A surface crowded with arginines is awkward to bind: each guanidinium group must trade water for a new partner, at the end of a long, flexible side chain. Here that surface, flanked by nonpolar helical residues, belongs to an L,D-TPase catalytic domain-containing protein from Actinomycetota, and the binder is a three-helix miniprotein. Every structure and binding outcome here is predicted, and none is measured.

Target: MASAGVHRGPRHHVMLSLDDRVYAAAGFLAATMLTAGLLTAGAGAGPDRRARPGARAAHRAVPGRQPLVVLSHDHAVRAAPNAQARRTGTIAARRPLTHVRTVLPVLGRARAGRGSWIHVRLPGRPNGHAGWISADHTRRTYTDWRVSIRLSTRRVTVFHRGRVEGRFRAVVGRASTPTPRGHFFVEEAVPLSRLGGPFALAISARSNVYQQFAGGPGQVALHGTTGLAGALGTAVSHGCIRLSRRAITWLARRTGPGVPLTIRS

Starting binder: SEQEEEYIDLIDEYEDEYAKEKGLTEEQKEEFNKMLTELLNTILELYRAGIIVSKEEVKALMELVAAEFERRQ

Predicted starting complex, target first:
């Protein structure tokens, strides 16, 4: 088994059929990863005193930042950003399972007269819906975390500040009880001591097949595999996304209410 | 973007096949996962800077990462 190191690849000019730019790029990236030390270093580079190339640090936008709003009160949800607009519902100040404050992704803002209004993504049906709430009795915050789920590959990819921080295999919903696609968010993290533990991240999605499940509204969650059959990387659940114990624990410790989550085919 | 999703898919598929073919232990799977994640981040940074890495280039890079992984074992 020849695992031994190629001393240096870029010096060999005799090419198969590929452009030497391909080989140069491969050699450069491999050398960069090796020089940066175990692919974990930014530390070896040390800050240069001349200038920080600070484009990332000095810019106002951080890749992957999601503005969030925290509710201290229940809010009427309205179809438009004004107090006369049709009410479409109510969003409670606290989540129903853990009673933590409701945190919603902000999609936009508007003013109408003296009023400030926030366009928010909402939990529940129809999946992915949004509405307007008054900015009164709210607090601004944000998250740098984002979750992407690919149903066709049964994978969860977790981003922090635009960088991939975790990649996990998952169980997803079977064809007859599919995991819903769309733009969602984490509503609350629920510790679980039994089936599906040790955590569930209850998300804003609801099953399109089950109007109720186990006495609840068909809420979709990311959760562990404890006591559940089905190998990671398969499509055998009733719509929830299952992760290994390690992966769900890792995720629960880094994410929380409001973290955006996209589910795609 | 569609291209970024394709990069993720390529890395994920390679990882699964490699781990199965080589019979990696759970500790080895975790190490390899981290190494490929750093490659993926490098490719994504290049893409966001306007540099398109072709599928062939991604494959070549994954093979280099695998060779380095094997040297560390």
């Amino acid at each position: 088994m020849a695992s031994a190191g190629v001393h240096r690849g870029p010096r060999h000019h005799v090419m198969l059929s590929l452009d030497d730019r391909v080989y140069a790029a491969a050699g450069f990236l491999a050398a960069t990863m090796l020089t940066a030390g175990l692919l974990t270093a930014g530390a070896g580079a040390g800050p240069d005193r001349r200038a920080r190339p600070g484009a990332r640090a000095a810019h106002r936008a951080v890749p992957g930042r999601q503005p969030l709003v925290v509710l201290s009160h229940d809010h009427a949800v309205r179809a438009a950003p004004n107090a006369q607009a049709r009410r479409t519902g109510t969003i409670a100040a606290r989540r129903p399972l853990t009673h933590v404050r409701t945190v919603l992704p902000v999609l936009g803002r508007a003013r109408a007269g003296r009023g400030s209004w926030i366009h928010v993504r909402l939990p529940g049906r129809p999946n992915g819906h949004a509405g307007w709430i008054s900015a009164d009795h709210t607090r601004r915050t944000y998250t740098d975390w984002r979750v992407s789920i690919r149903l066709s590959t049964r994978r969860v990819t977790v981003f922090h500040r635009g960088r991939v921080e975790g990649r996990f295999r998952a169980v997803v919903g079977r064809a007859s009880t599919p995991t819903p696609r769309g733009h969602f968010f984490v509503e609350e993290a629920v510790p679980l001591s039994r089936l599906g533990g040790p955590f569930a991240l209850a998300i804003s999605a609801r099953s399109n097949v089950y109007q109720q499940f186990a006495g609840g509204p068909g809420q979709v969650a990311l959760h562990g595999t404890t006591g559940l059959a089905g190998a990671l990387g398969t499509a055998v659940s009733h719509g929830c996304i299952r992760l290994s114990r390690r992966a769900i624990t890792w995720l629960a410790r880094r994410t929380g209410p409001g973290v955006p989550l996209t589910i795609r085919s | 973007s569609e291209q970024e999703e394709e990069y993720i898919d390529l890395i994920d598929e390679y990882e699964d096949e490699y781990a199965k073919e080589k019979g990696l232990t759970e500790e080895q799977k975790e190490e390899f996962n981290k190494m490929l994640t750093e490659l993926l981040n490098t490719i994504l940074e290049l893409y966001r800077a306007g540099i398109i890495v072709s599928k062939e280039e991604v494959k070549a890079l994954m093979e280099l990462v695998a060779a380095e992984f094997e040297r560390r074992q």

Target residues are always marked as such, and all others are the binder's. The parent is the best design so far.

The first mutant combines Asn41Asp, Arg48Asn and Glu57Gly. In helix 2, Asn41 and Arg48 hydrogen-bond to the backbone of target Val164 and Gly162 respectively, while Glu57 in helix 3 rests on target Val22. Predicted affinity is far lower. Asp41 keeps its hydrogen bond and pairs with target Arg163, but Glu38 loses that partner, Asn48 hardly reaches the target, and Gly57 loses contact. The blame cannot be apportioned.

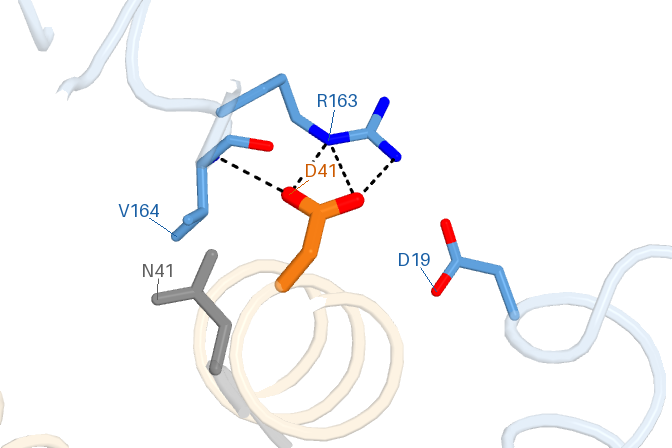
Asn41Asp near target Asp19, Arg163 and Val164, with the old side chain gray, the new orange and target residues blue. The close-ups each come from a single predicted structure, whose polar contacts are dashed; some don't hold up in repeat predictions, and the text doesn't count them.

Ile11Pro replaces a helix 1 residue that grazes target Arg167. The mutant is much less likely to bind, by the model, and has no reliable pose. Proline lacks an amide hydrogen and probably disrupts the helix.

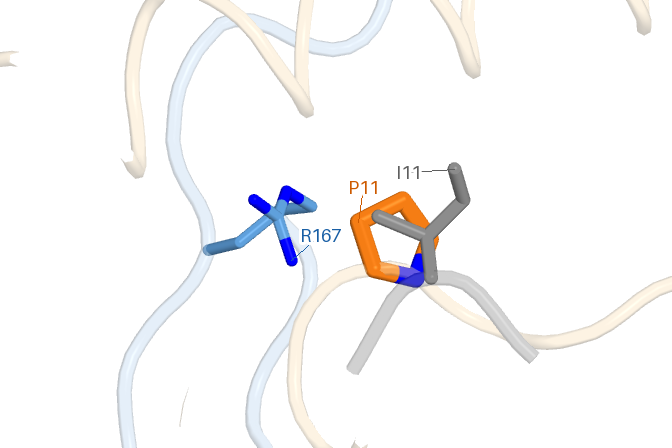
Ile11Pro, laid onto the parent's pose, near target Arg167.

Leu39Phe enlarges a helix 2 residue with no stable target contact. Predicted binding is essentially unchanged. The ring finds no partner either.

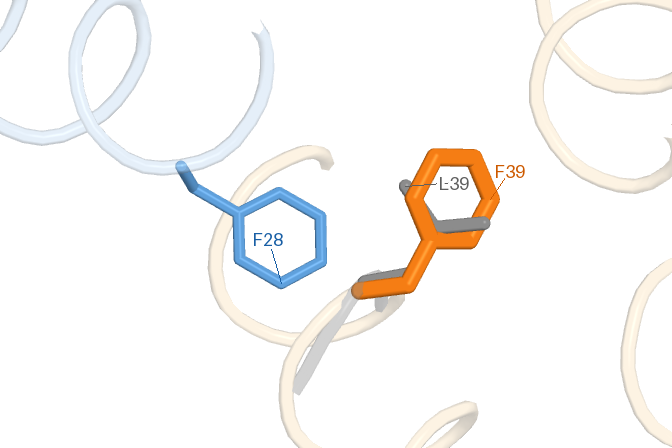
Leu39Phe near target Phe28, with the parent laid onto the new pose.

Ala19Ser in helix 1 comes with Ile51Val in the loop after helix 2, and neither original residue engages the target. The pair is expected to enhance affinity, and this mutant becomes the parent. The pose shifts, but neither new residue makes contact, leaving the gain unexplained.

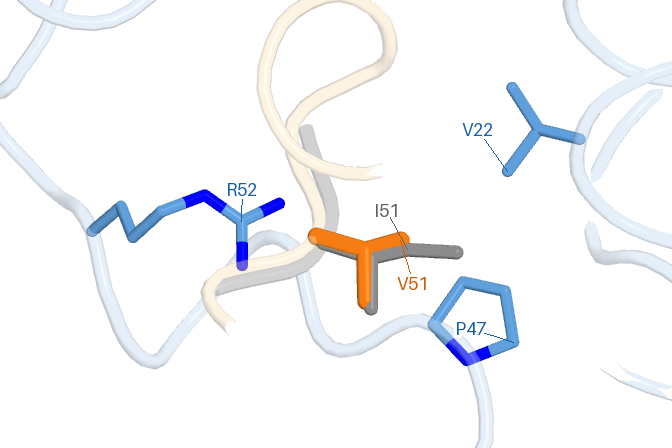
Ile51Val near target Val22, Pro47 and Arg52, with the parent laid onto the new pose.

Ala49Lys, Val53Phe and Glu63Asp alter helix 2, the loop and helix 3, all at positions without steady contacts. Predicted affinity is higher, and all three are carried forward. Phe53 brushes target Ala25 and Glu57 settles against target Leu18. Better nonpolar packing may contribute, though no substitution is isolated.

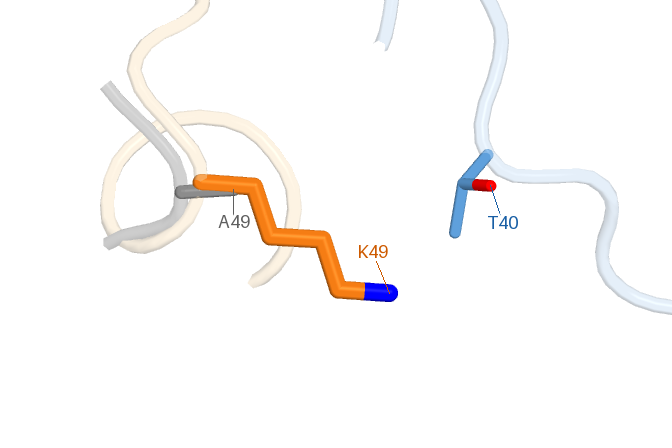
Ala49Lys near target Thr40, with the parent laid onto the new pose.

Glu5Lys reverses a helix 1 charge that pairs with target Arg264, while Tyr47Arg changes a helix 2 residue that holds no contact. Predicted binding is sharply reduced. Lys5 now lies against that arginine, and Arg47 finds no partner. Repulsion in place of a salt bridge is a plausible cause, although Arg47 may share responsibility.

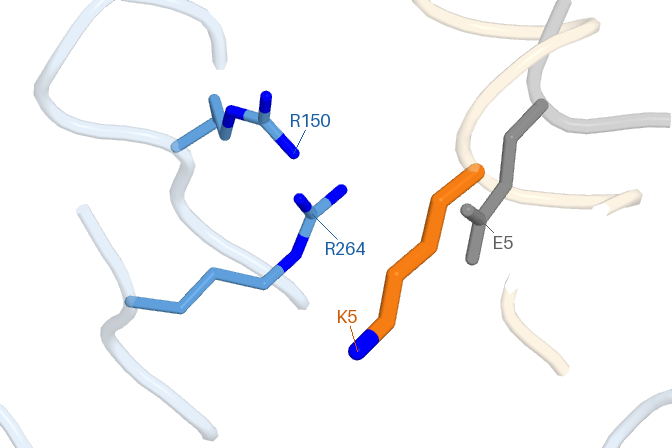
Glu5Lys near target Arg150 and Arg264.

Asp16Asn neutralizes a helix 1 partner of target Arg155, alongside Glu45Met in helix 2, which has no steady contact in this parent. The model finds the mutant about as likely to bind, and the parent stays. Asn16 hydrogen-bonds to target Arg155 and the backbone of target Thr153, and Met45 touches nothing consistently. Asp12 loses its salt bridge to target Arg155 while Glu26 gains one to target Arg169, so the changes may cancel.

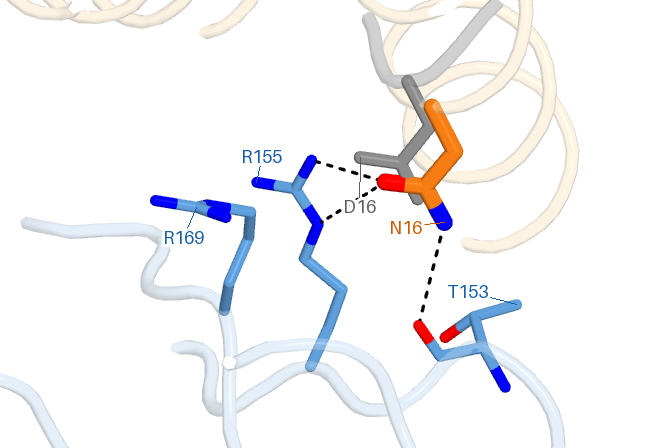
Asp16Asn near target Thr153, Arg155 and Arg169.

Tyr47Gln and the loop substitution Ser54Leu both replace residues lacking stable contacts. Together they are expected to reduce affinity. Neither newcomer engages the target, and in the shifted pose Glu57 leaves target Leu18 while Glu4 reaches target Arg146 and Phe159. Any effect is probably indirect.

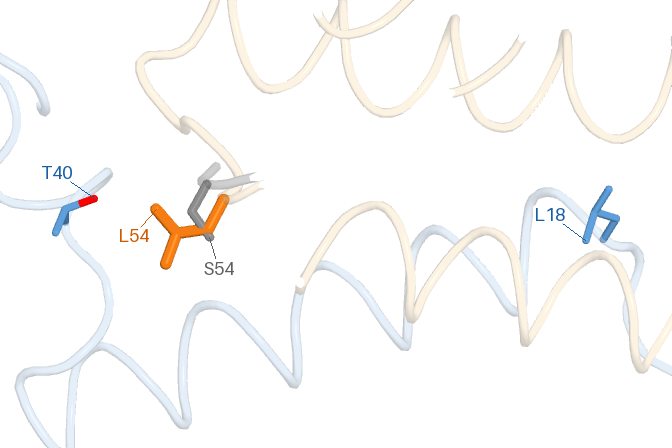
Ser54Leu near target Leu18 and Thr40.

Glu15Gln removes a helix 1 charge that bridges target Arg155 and Arg167. Predicted affinity falls. Gln15 retains only a hydrogen bond to target Arg167. Since the two side chains are nearly identical in shape, the charge itself seems to matter.

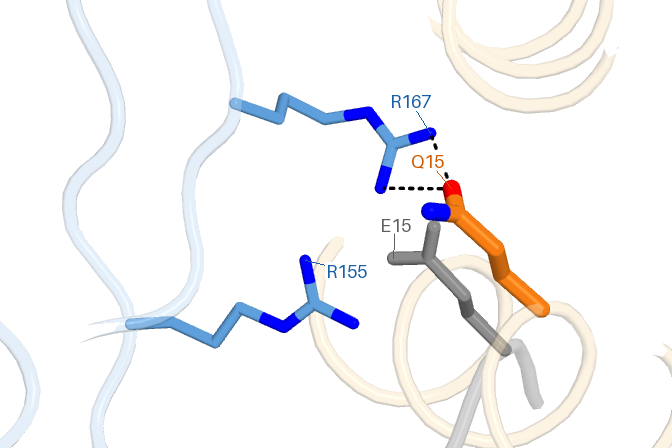
Glu15Gln near target Arg155 and Arg167.

Asn33Gln lengthens a helix 2 residue that hydrogen-bonds with the backbone of target Arg167, and Tyr47Val again replaces the unengaged tyrosine. By the model, binding is less likely. Gln33 preserves the hydrogen bonding and Val47 makes no contact, so the interface offers no clear explanation. Every mutant lacking Tyr47 has fared worse, but always with another substitution present.

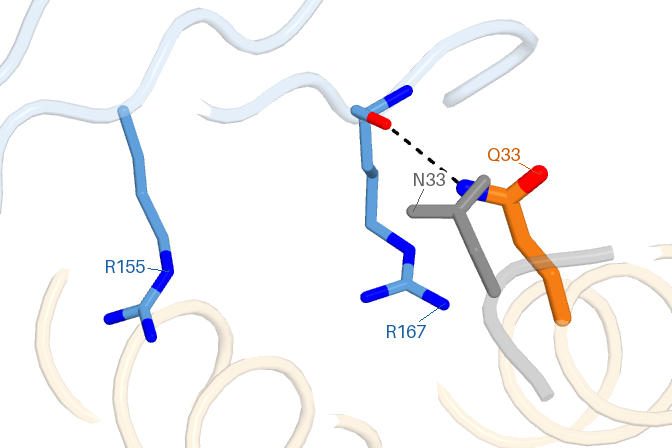
Asn33Gln near target Arg155 and Arg167.

Met35Tyr puts a ring where helix 2 only skims target Met33. Predicted affinity holds level, and the substitution is not kept. Tyr35 does pack against that methionine, but the added contact apparently buys little.

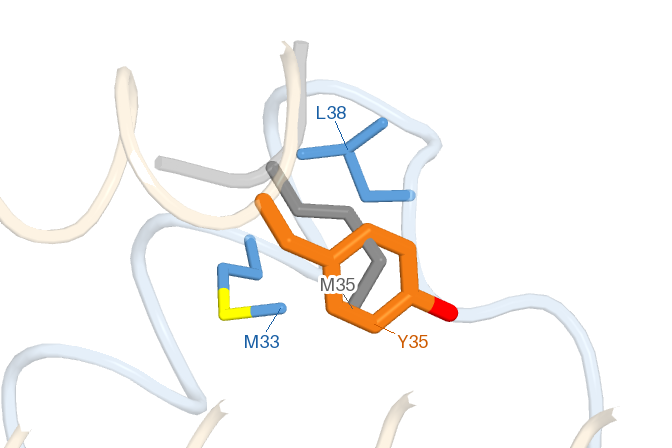
Met35Tyr near target Met33 and Leu38.

Lys29Glu reverses a helix 2 charge lying close to target Arg169. Predicted binding is improved, making this the new parent. Glu29 forms a salt bridge with the arginine, and turning repulsion into attraction is the likely reason. As the pose adjusts, Tyr47 also meets target Ala58 and Arg48 meets target Val62.

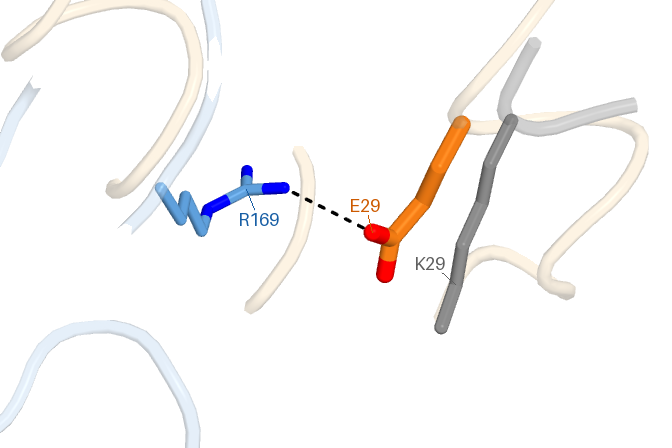
Lys29Glu near target Arg169.

Thr37Tyr, Ser54Gln and Arg72Ile come together. Thr37 in helix 2 lies on target Val164 and hydrogen-bonds to target Arg167, Ser54 has no steady partner, and Arg72 in helix 3 grazes target Thr35. The modelled loss of affinity is large. Tyr37 packs against both former partners without the hydrogen bond, while Gln54 and Ile72 make no contact. Asn33 loses a hydrogen bond to target Arg167, and Glu5 its salt bridge. The ring may be too bulky here, though it is not tested alone.

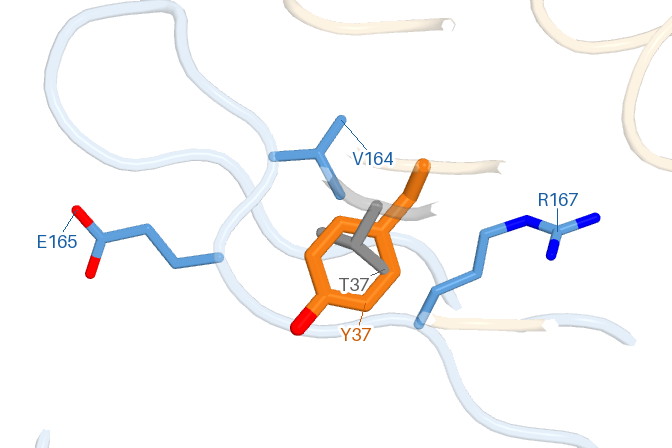
Thr37Tyr near target Val164, Glu165 and Arg167.

Asp9Thr removes helix 1's salt bridge to target Arg150, and Ile11Pro again replaces the residue skimming target Arg167. Predicted affinity drops steeply. Thr9 scarcely reaches its arginine, Pro11 has no contact, and Glu5's salt bridge and the packing of Tyr47 and Arg48 are lost. Proline alone was already very damaging, so the cost of Thr9 is unknown.

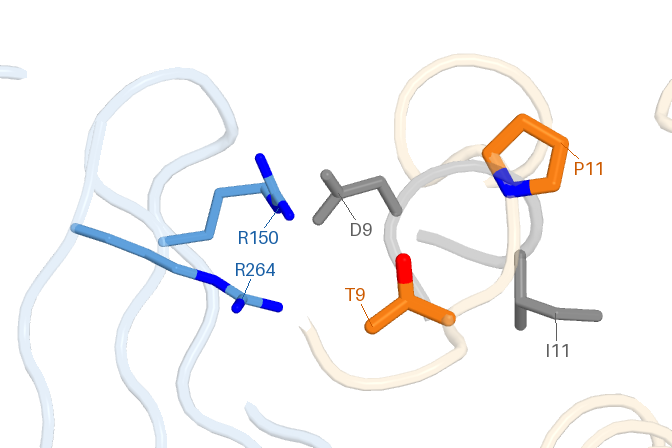
Asp9Thr and Ile11Pro near target Arg150 and Arg264, with the parent laid onto the new pose.

Leu39Met changes a residue that now lightly touches target Met33. The model sees no real change in binding. Met39 packs on target Leu29 and Val51 on target Arg21, but Tyr47 leaves target Ala58, perhaps an even trade.

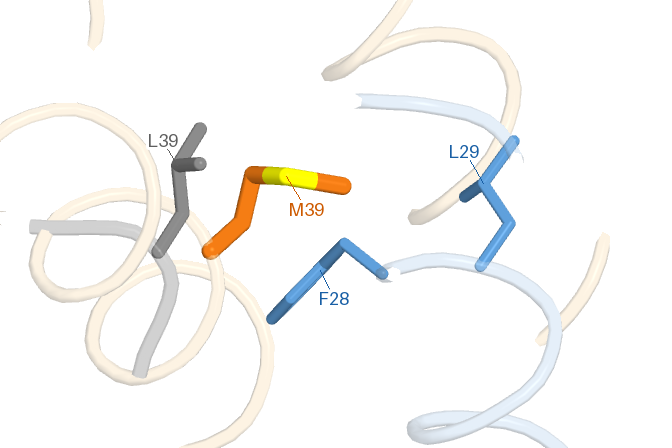
Leu39Met near target Phe28 and Leu29.

Glu5Asp shortens the acid that packs and pairs with target Arg264, and Leu39Phe replaces the leucine beside target Met33. Predicted binding is again about the same, and the parent stands. Asp5 keeps the salt bridge without the packing, and Phe39 has no steady contact. Charge seems to count for more than length at position 5.

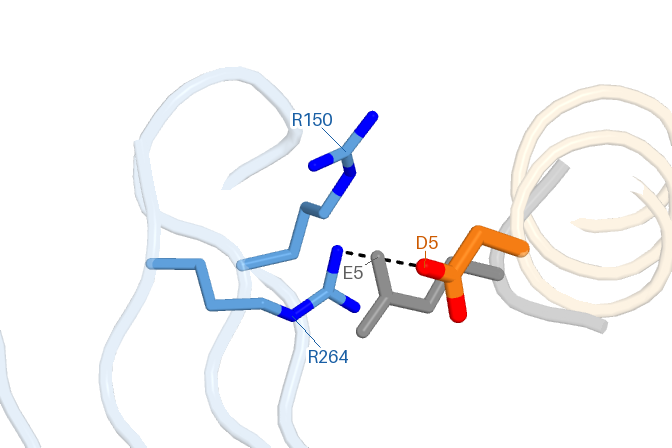
Glu5Asp near target Arg150 and Arg264.

The best design therefore carries Ala19Ser, Lys29Glu, Ala49Lys, Ile51Val, Val53Phe and Glu63Asp. Its predicted binding is far better than the starting binder's, and its interface is modelled with confidence.

Final binder: SEQEEEYIDLIDEYEDEYSKEKGLTEEQEEEFNKMLTELLNTILELYRKGVIFSKEEVKALMDLVAAEFERRQ

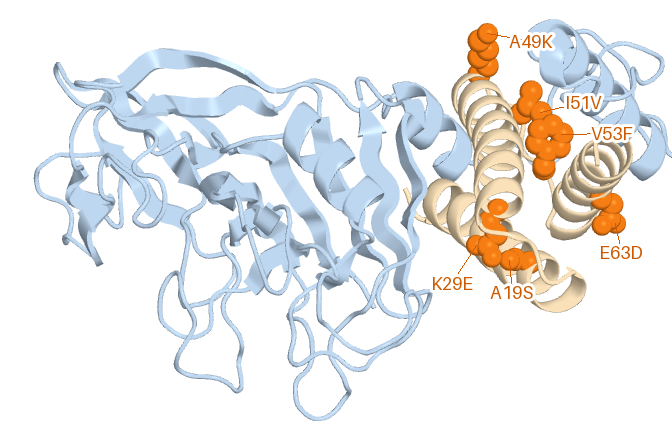
The final complex, with the target pale blue, the binder pale orange and substituted side chains as orange spheres.

Above all, the predictions favor acids facing this target's arginines. Single substitutions support Glu15, between target Arg155 and Arg167, and Glu29, against target Arg169. Position 5 appears to accept either acid opposite target Arg264. Asp9, Asp12, Asp16, Glu30 and Glu38 complete the network, though a mutant carrying Asn16 breaks even.

Along helix 2, the predictions favor keeping the compact polar residues Asn33, Thr37 and Asn41, together with the long Arg48, to hydrogen-bond with the target stretch from Gly162 to Arg167. Tyr47 also seems worth keeping, although evidence for all of these comes from combined substitutions. Leu40, Thr42, Ile52 and Leu61 supply nonpolar packing, whereas other hydrophobic side chains at 35 or 39 bring no predicted gain. The things to avoid are lysine facing a target arginine, loss of the charge at 15, proline within helix 1 and, more tentatively, a bulky ring at 37.